Designing a minibinder for (S)-ureidoglycine aminohydrolase cupin domain-containing protein

The target is (S)-ureidoglycine aminohydrolase cupin domain-containing protein, or possibly one domain of it: MTTNAQSTPSFAVHIPDAELEAEPLDPAQIVSGAPVVTGKVLWESADGKQVRGIWQITPGVVTDTEANELFVVVSGRATIEVEGGAVIEVGPGDAAVLREGDRTTWTVHETLRKAYHISL

The starting binder: MTDEEFVEMMRAFRKMSREEQKRYAPEIYRRLREAGEGAAYASRLFRLFMRILERVIEEARREAQ

Predicted complex (target, then binder):
Amino acid sequence: MTTNAQSTPSFAVHIPDAELEAEPLDPAQIVSGAPVVTGKVLWESADGKQVRGIWQITPGVVTDTEANELFVVVSGRATIEVEGGAVIEVGPGDAAVLREGDRTTWTVHETLRKAYHISL
Amino acid sequence: MTDEEFVEMMRAFRKMSREEQKRYAPEIYRRLREAGEGAAYASRLFRLFMRILERVIEEARREAQ
């Protein structure tokens, strides 16, 4: 099987040790605290519509507008309130599904690191 | 621009043919950059879509040589 940018060879990552890069967090997203977002893209489809990666946020309260997403929490804890919908509690070993256009408020209790797949 | 207006524009763009996307992506990108500087459009959805627009623009540029 031949690989290229979309078909990067198979690999594994030990998520707790992954080196993450700073990602912009607009002050308008911050409801309280001083949360810091970092992440690393592990894979991205050729058309850019699908992304897999690692994401981390430190304690605080932030808002967001979500893509279609499956994520699994590796460490940390948060409460996610979906406008007009559920209140979701997540911690290590939990998986969660977010739907495109969901307007969320994340209350991050402990620095949360997750693996995710996002699609548009 | 509201979050709802952004989502609607993003969805409209996704329904375009690739050729239409290449044509309109530069203007859409410019509009979103301007909106994002003063709004909460730094969301994960917004950031992902901006990356998609960048790829479409880059592709169009390569094809124009």

All structures and outcomes here are computed predictions of how the two proteins fit together, not laboratory measurements.

What happens when the binder has tyrosine in place of Arg14, glycine in place of Arg47 and alanine in place of Arg55?

Result: The candidate scores far below the starting design, which remains the current lead. Arg14 in helix 1 and Arg55 in helix 3 form salt bridges with target Glu100 and Glu44 respectively, while Arg47 only grazes the target. Losing those charge pairs may be costly, but no reliable complex is predicted to show it.

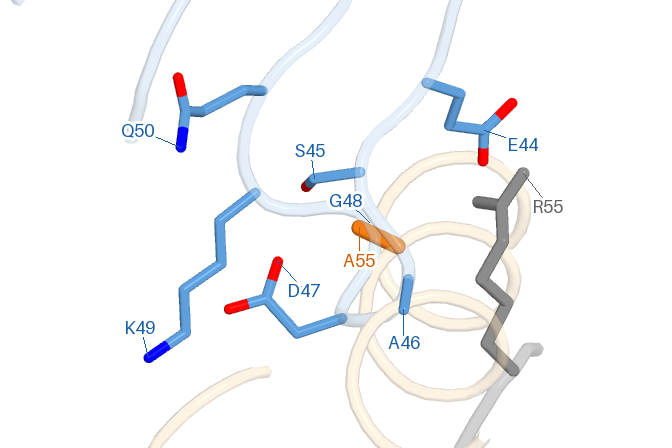
Alanine (orange) in place of Arg55 (gray), laid onto the earlier pose, with target residues Glu44 through Gln50 in blue. Only one of the repeated predictions is pictured each time, with dashes for its possible hydrogen bonds; the description keeps to bonds found in a majority of the models.

What about isoleucine in place of Leu45 and proline in place of Arg55, both in helix 3?

Result: This pair scores below the current lead. Leu45 makes a backbone hydrogen bond with target Thr65 and rests against Thr65, Glu66 and Ala67. The new placement is uncertain, though isoleucine's branching could spoil that fit and proline could distort the helix.

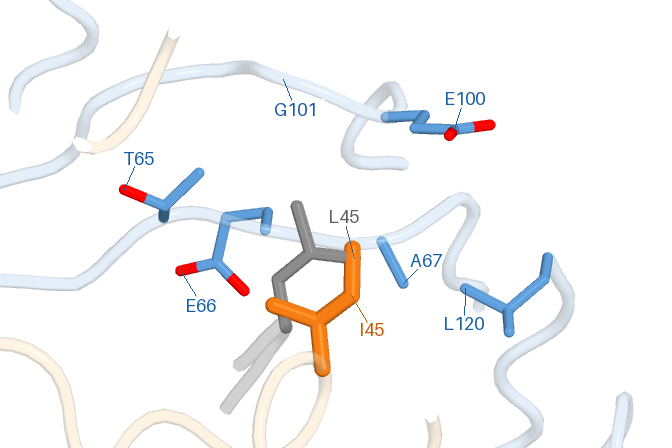
Isoleucine in place of Leu45, near target Thr65, Glu66 and Ala67.

How does the binder fare with lysine in place of both Arg14 and Arg44?

Result: It scores above the current lead, and both mutations carry forward. Lys14 keeps the contacts with target Glu100 and Leu120. In helix 3, Lys44 retains the salt bridge to target Glu69, adds one to Glu66 and meets Ile118. The slimmer positive side chains may fit better, but their effects cannot be separated.

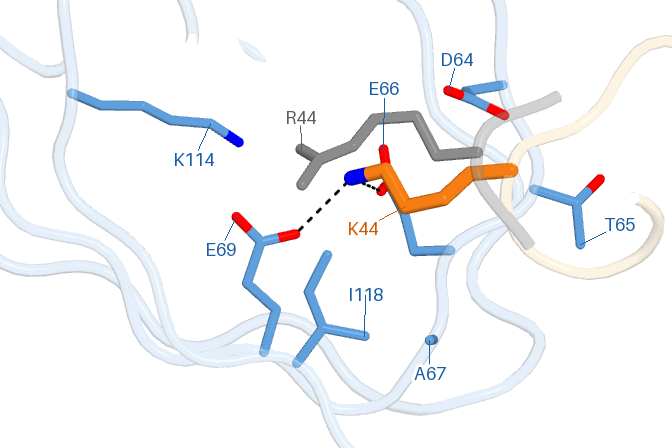
Lysine in place of Arg44, near target Glu66, Glu69 and Ile118.

What follows from isoleucine in place of Lys14, asparagine in place of Lys44 and glutamine in place of Leu45?

Result: The trio scores far below the current lead, with no dependable bound structure. It removes two charges paired with target glutamates and makes a well-packed leucine polar, so several causes are plausible.

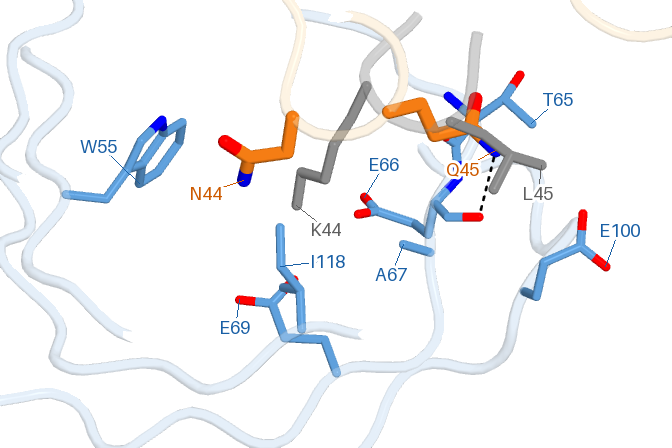
Glutamine in place of Leu45 and asparagine in place of Lys44, near target Thr65, Glu69 and Ile118.

What comes of phenylalanine in place of Arg11 in helix 1 and aspartate in place of Glu37 in the loop?

Result: The candidate scores below the current lead. Arg11 holds target Glu100 by a salt bridge and a hydrogen bond to its backbone, whereas phenylalanine merely lies against it. Binder Met10 also loses target Leu120. Position 37 has no lasting contact either way, making the lost arginine the likelier cause.

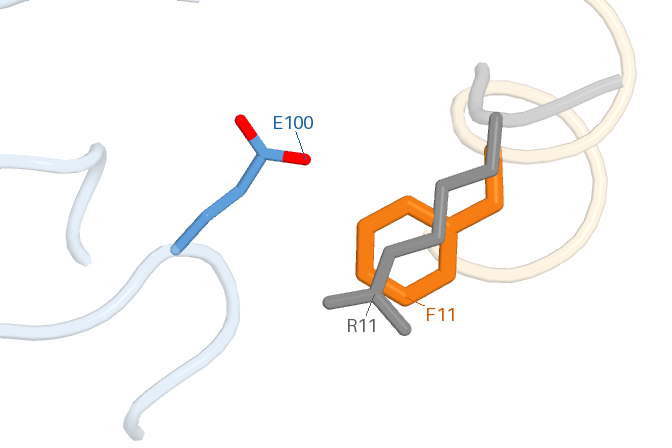
Phenylalanine in place of Arg11, beside target Glu100.

How about glutamate in place of Met10 in helix 1 and alanine in place of Arg51 in helix 3?

Result: Together they score far below the current lead. Met10 lies against target Glu100 and Leu120, and Arg51 pairs with target Glu44. The candidate cannot be placed reliably, but an acid beside Glu100 and a missing salt bridge could both hurt.

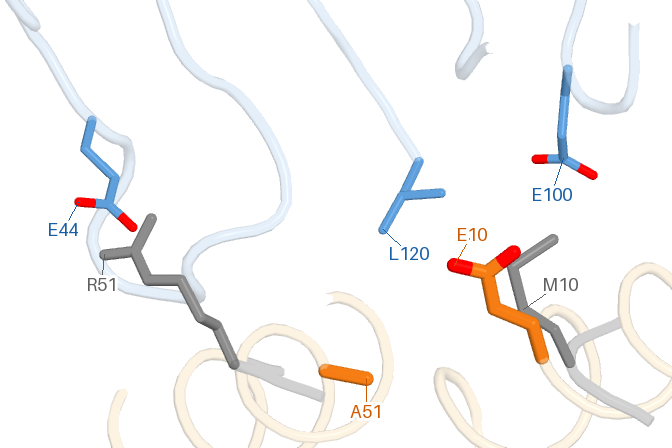
Glutamate in place of Met10 and alanine in place of Arg51, laid onto the earlier pose near target Glu44, Glu100 and Leu120.

What do tyrosine in place of Ala42 in the loop and valine in place of Ile52 in helix 3 do?

Result: Scoring above the current lead, this candidate takes over. Tyr42 still meets target Asp26, and Val52 keeps target Lys49 and Leu120 while losing Gly48. Binder Leu48 gains target Ile118 and Ser119, suggesting that helix 3 settles differently.

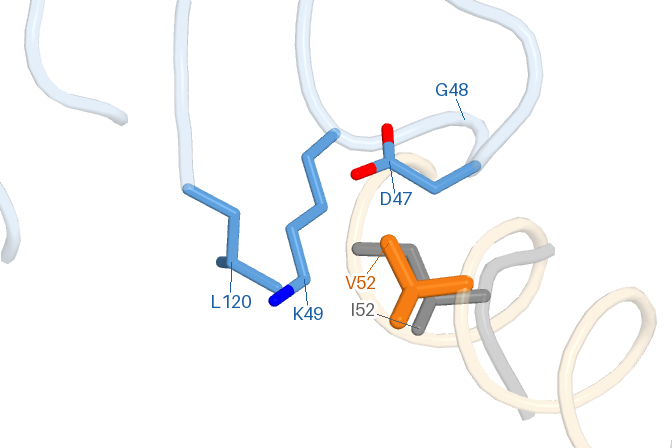
Valine in place of Ile52, near target Gly48, Lys49 and Leu120.

What happens with glutamine in place of Met10, phenylalanine in place of Arg11 and tryptophan in place of Ser43?

Result: This set scores far below the current lead, and its position on the target is unclear. Arg11's bonds to target Glu100 are again sacrificed. A polar residue at 10, or a bulky ring where the loop serine meets target Thr65, may add to the cost.

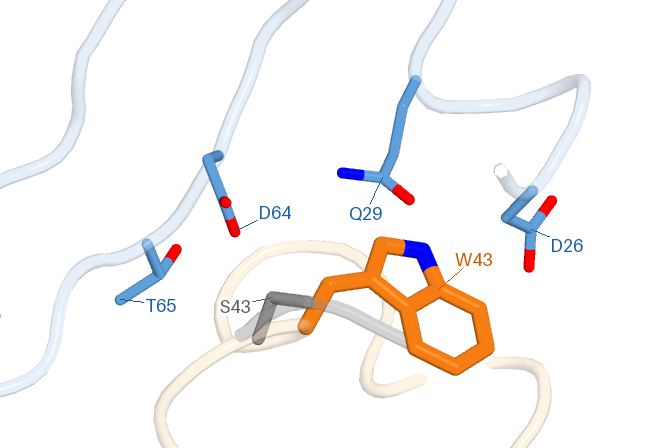
Tryptophan in place of Ser43, near target Gln29, Asp64 and Thr65.

How does helix 3 take arginine in place of Leu45 and valine in place of Arg47?

Result: The candidate scores far below the current lead. Leu45 nestles between target Thr65, Ala67 and Glu100, while Arg47 touches target Pro24. No trustworthy complex emerges, but the leucine's site may need nonpolar packing despite the acids nearby.

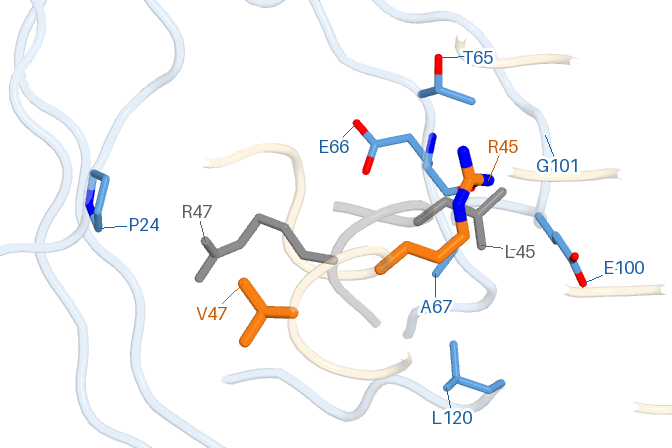
Arginine in place of Leu45 and valine in place of Arg47, near target Pro24, Thr65 and Glu100.

What about glycine in place of Met10 and arginine in place of Phe49?

Result: The pair scores far below the current lead and yields no convincing placement. Glycine removes the side chain lying against target Glu100 and Leu120 and may loosen helix 1. Phe49 in helix 3 only brushes Leu120, so a charge there might instead disturb the binder's fold.

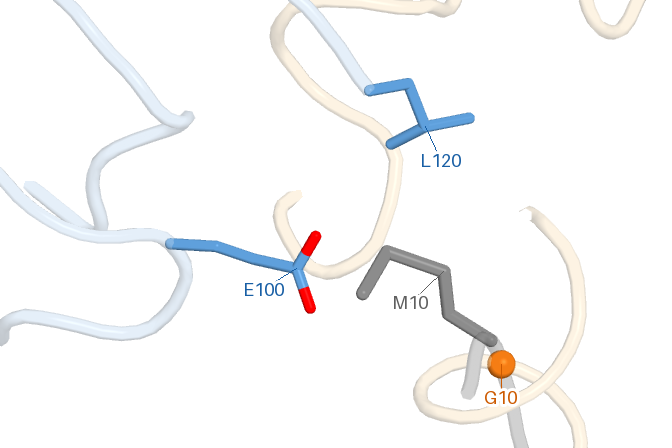
Glycine in place of Met10, laid onto the earlier pose beside target Glu100 and Leu120.

How does helix 1 take glutamate in place of Asp3 and valine in place of Met10?

Result: This candidate scores above the current lead and replaces it. Asp3 forms a salt bridge with target Arg103; the longer Glu3 rests against Arg103 and hydrogen-bonds to Thr65. Val10 hardly reaches the target, yet binder Val7 gains target Gly101 and binder Lys44 adds a backbone bond to Thr65. A smaller nonpolar residue may allow a closer approach.

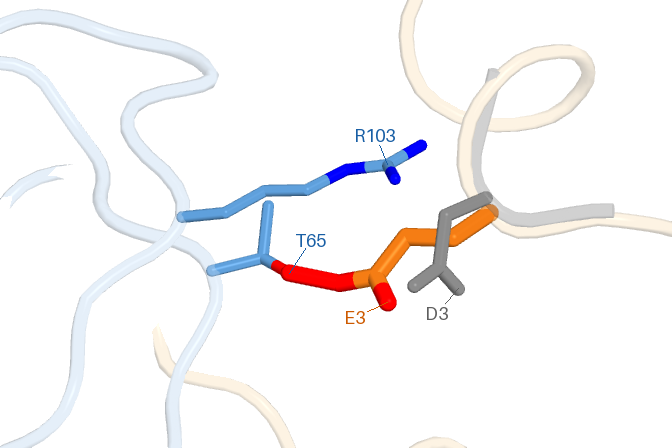
Glutamate in place of Asp3, near target Thr65 and Arg103.

What comes of methionine in place of both Glu3 and Arg11, with phenylalanine in place of Leu45?

Result: The combination scores far below the current lead. The methionines lose the hydrogen bonds to target Thr65 and Glu100. Phe45 keeps only target Ala67 and loses the backbone bond to Thr65, perhaps because its ring fits poorly.

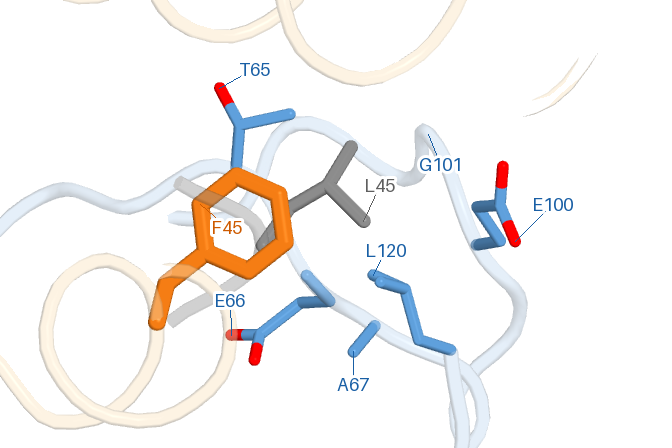
Phenylalanine in place of Leu45, near target Thr65, Ala67 and Glu100.

What follows from glycine in place of Tyr42, alanine in place of Lys44 and lysine in place of Arg55?

Result: These score above the current lead, and all carry forward. Gly42 largely gives up the tyrosine's contacts with target Pro24 and Asp26, while binder Ala39 gains target Ala28. Lys55 preserves the salt bridge with target Glu44. Ala44 loses the bridge to target Glu69 but keeps its backbone bonds to Asp64 and Thr65, suggesting that backbone matters most here.

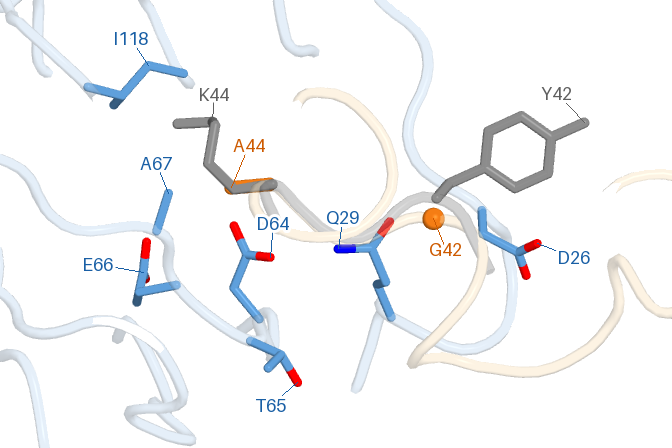
Alanine in place of Lys44 and glycine in place of Tyr42, near target Asp26, Asp64 and Thr65.

How about tyrosine in place of Ser43 and glutamine in place of Leu48?

Result: The candidate scores below the current lead. Tyr43 reaches beyond target Thr65 to Gln29 and Asp64, and Gln48 hydrogen-bonds to the backbone of target Gly48 but loses Ser119. Binder Ala39, Phe49 and Val52 also shed contacts, so the gains may come at the expense of the overall fit.

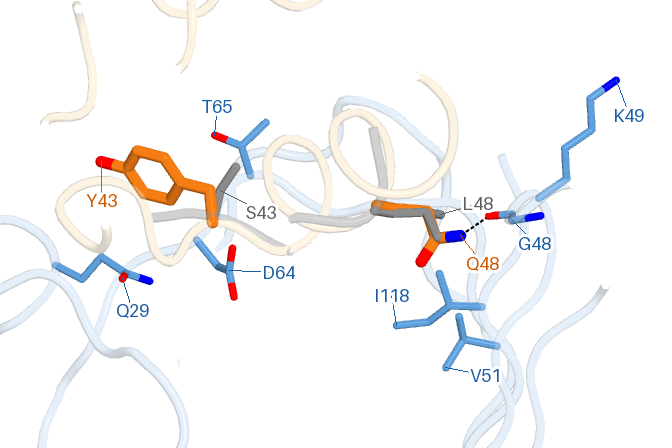
Glutamine in place of Leu48 and tyrosine in place of Ser43, near target Gln29, Gly48 and Ile118.

What do tyrosine in place of Glu3 and isoleucine in place of Lys14 do?

Result: They score far below the current lead. There, Glu3 pairs with target Arg103 and Lys14 with target Glu100. Tyr3 simply leans on Arg103, and Ile14 scarcely meets the target. The lost salt bridges are a likely explanation.

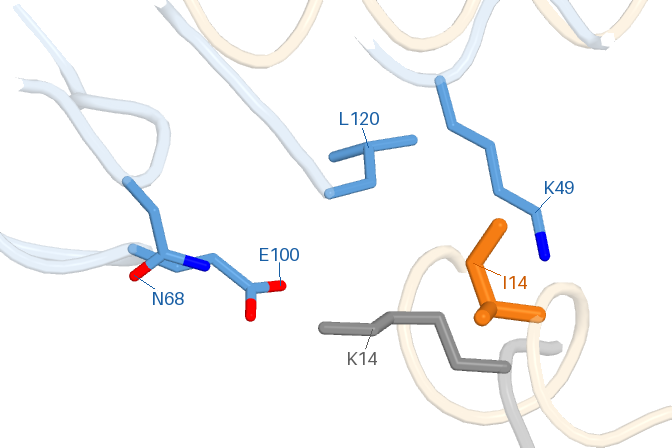
Isoleucine in place of Lys14, near target Lys49, Glu100 and Leu120.

What happens with proline in place of Arg18, leucine in place of Ala40 and lysine in place of Ala44?

Result: The candidate scores above the current lead and succeeds it. Pro18 in helix 2 removes a positive charge near target Lys49, while loop position 40 has no lasting contact before or after. Lys44 regains target Ile118, though it sits near the like charge of Lys114. Less repulsion at 18 or added packing at 44 could contribute.

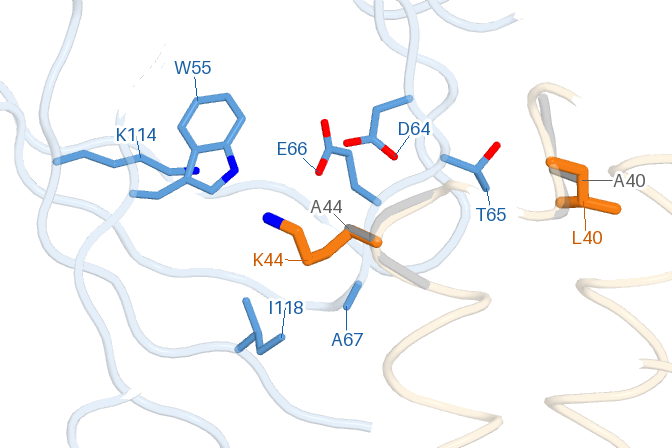
Lysine in place of Ala44 and leucine in place of Ala40, with target Asp64, Lys114 and Ile118.

What about tyrosine in place of both Ser43 and Leu45, with arginine in place of Leu48?

Result: This trio scores far below the current lead. Tyr43 spreads over more of the target, Tyr45 hydrogen-bonds to target Glu100 and Arg48 pairs with target Glu44. However, binder positions 44 and 48 lose target Ile118, and binder Glu3 and Val7 lose packing too. The larger side chains may shift the binder out of a better fit.

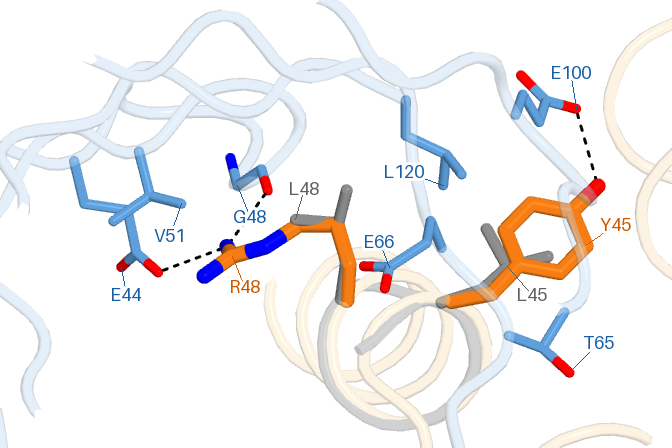
Tyrosine in place of Leu45 and arginine in place of Leu48, near target Glu44, Glu100 and Leu120.

How does the binder fare with alanine in place of Lys15 and lysine in place of Arg47?

Result: It scores about level with the current lead, which stays. Position 15 in helix 1 has no lasting target contact in either form, and position 47 goes from none to skimming target Pro24. Both appear peripheral.

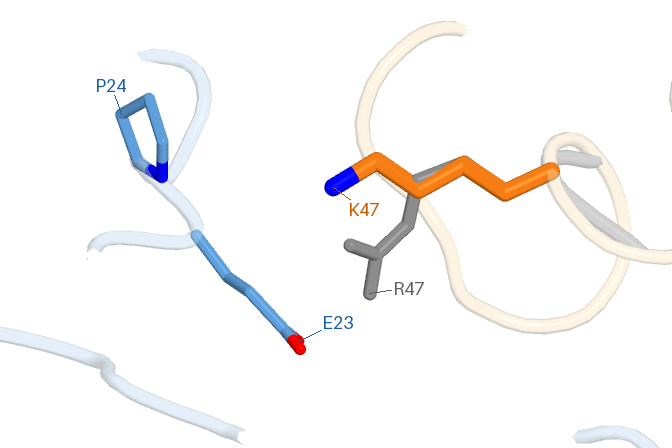
Lysine in place of Arg47, near target Glu23 and Pro24.

What comes of leucine in place of Val7, alanine in place of Lys15 and glutamine in place of Tyr24?

Result: The candidate scores much the same as the current lead and is not adopted. Leu7 meets target Gly101 just as valine does, and neither position 15 nor position 24 in helix 2 engages the target steadily, which may explain the tie.

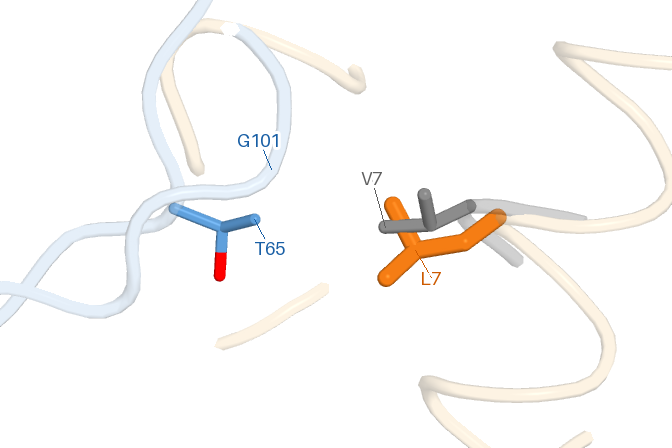
Leucine in place of Val7, near target Thr65 and Gly101.

The best design carries the new residues Glu3, Val10, Lys14, Pro18, Leu40, Gly42, Lys44, Val52 and Lys55. It scores far above the start, and its interface is confidently predicted: MTEEEFVEMVRAFKKMSPEEQKRYAPEIYRRLREAGEGALYGSKLFRLFMRVLEKVIEEARREAQ

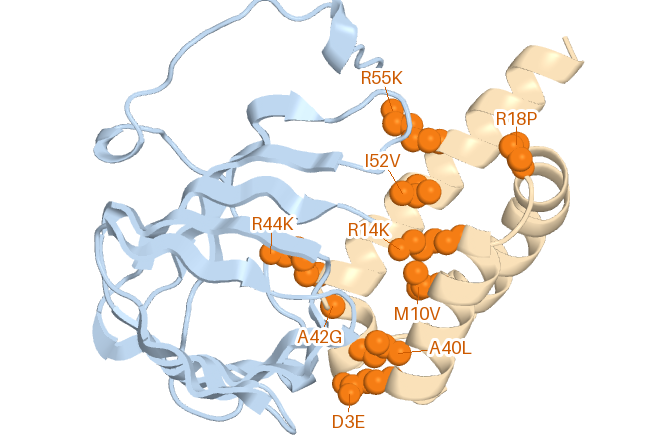
The whole final complex, with the target pale blue, the binder pale orange and side chains that differ from the start as orange spheres.

The predictions favor a binder whose backbone at positions 44 and 45 hydrogen-bonds to target Asp64 and Thr65. Either lysine or alanine serves at 44, but leucine is preferred at 45, against target Thr65, Ala67 and Glu100. Nonpolar Leu48, Phe49 and Val52 on the binder cover the patch around target Leu120, while a small serine at 43 and valine or leucine at 7 fit the margins.

Around this center, the predictions favor complementary charges: an acid at binder position 3 for target Arg103, positive residues at 11 and 14 near target Glu100, and positive residues at 51 and 55 for target Glu44. They argue against removing those charges, replacing Leu45, or placing polar residues at 48, aromatic rings at 43, or glycine or polar residues at 10. Extra contacts alone do not ensure better predicted binding. Because every candidate combines mutations, each preference for a single position remains an inference.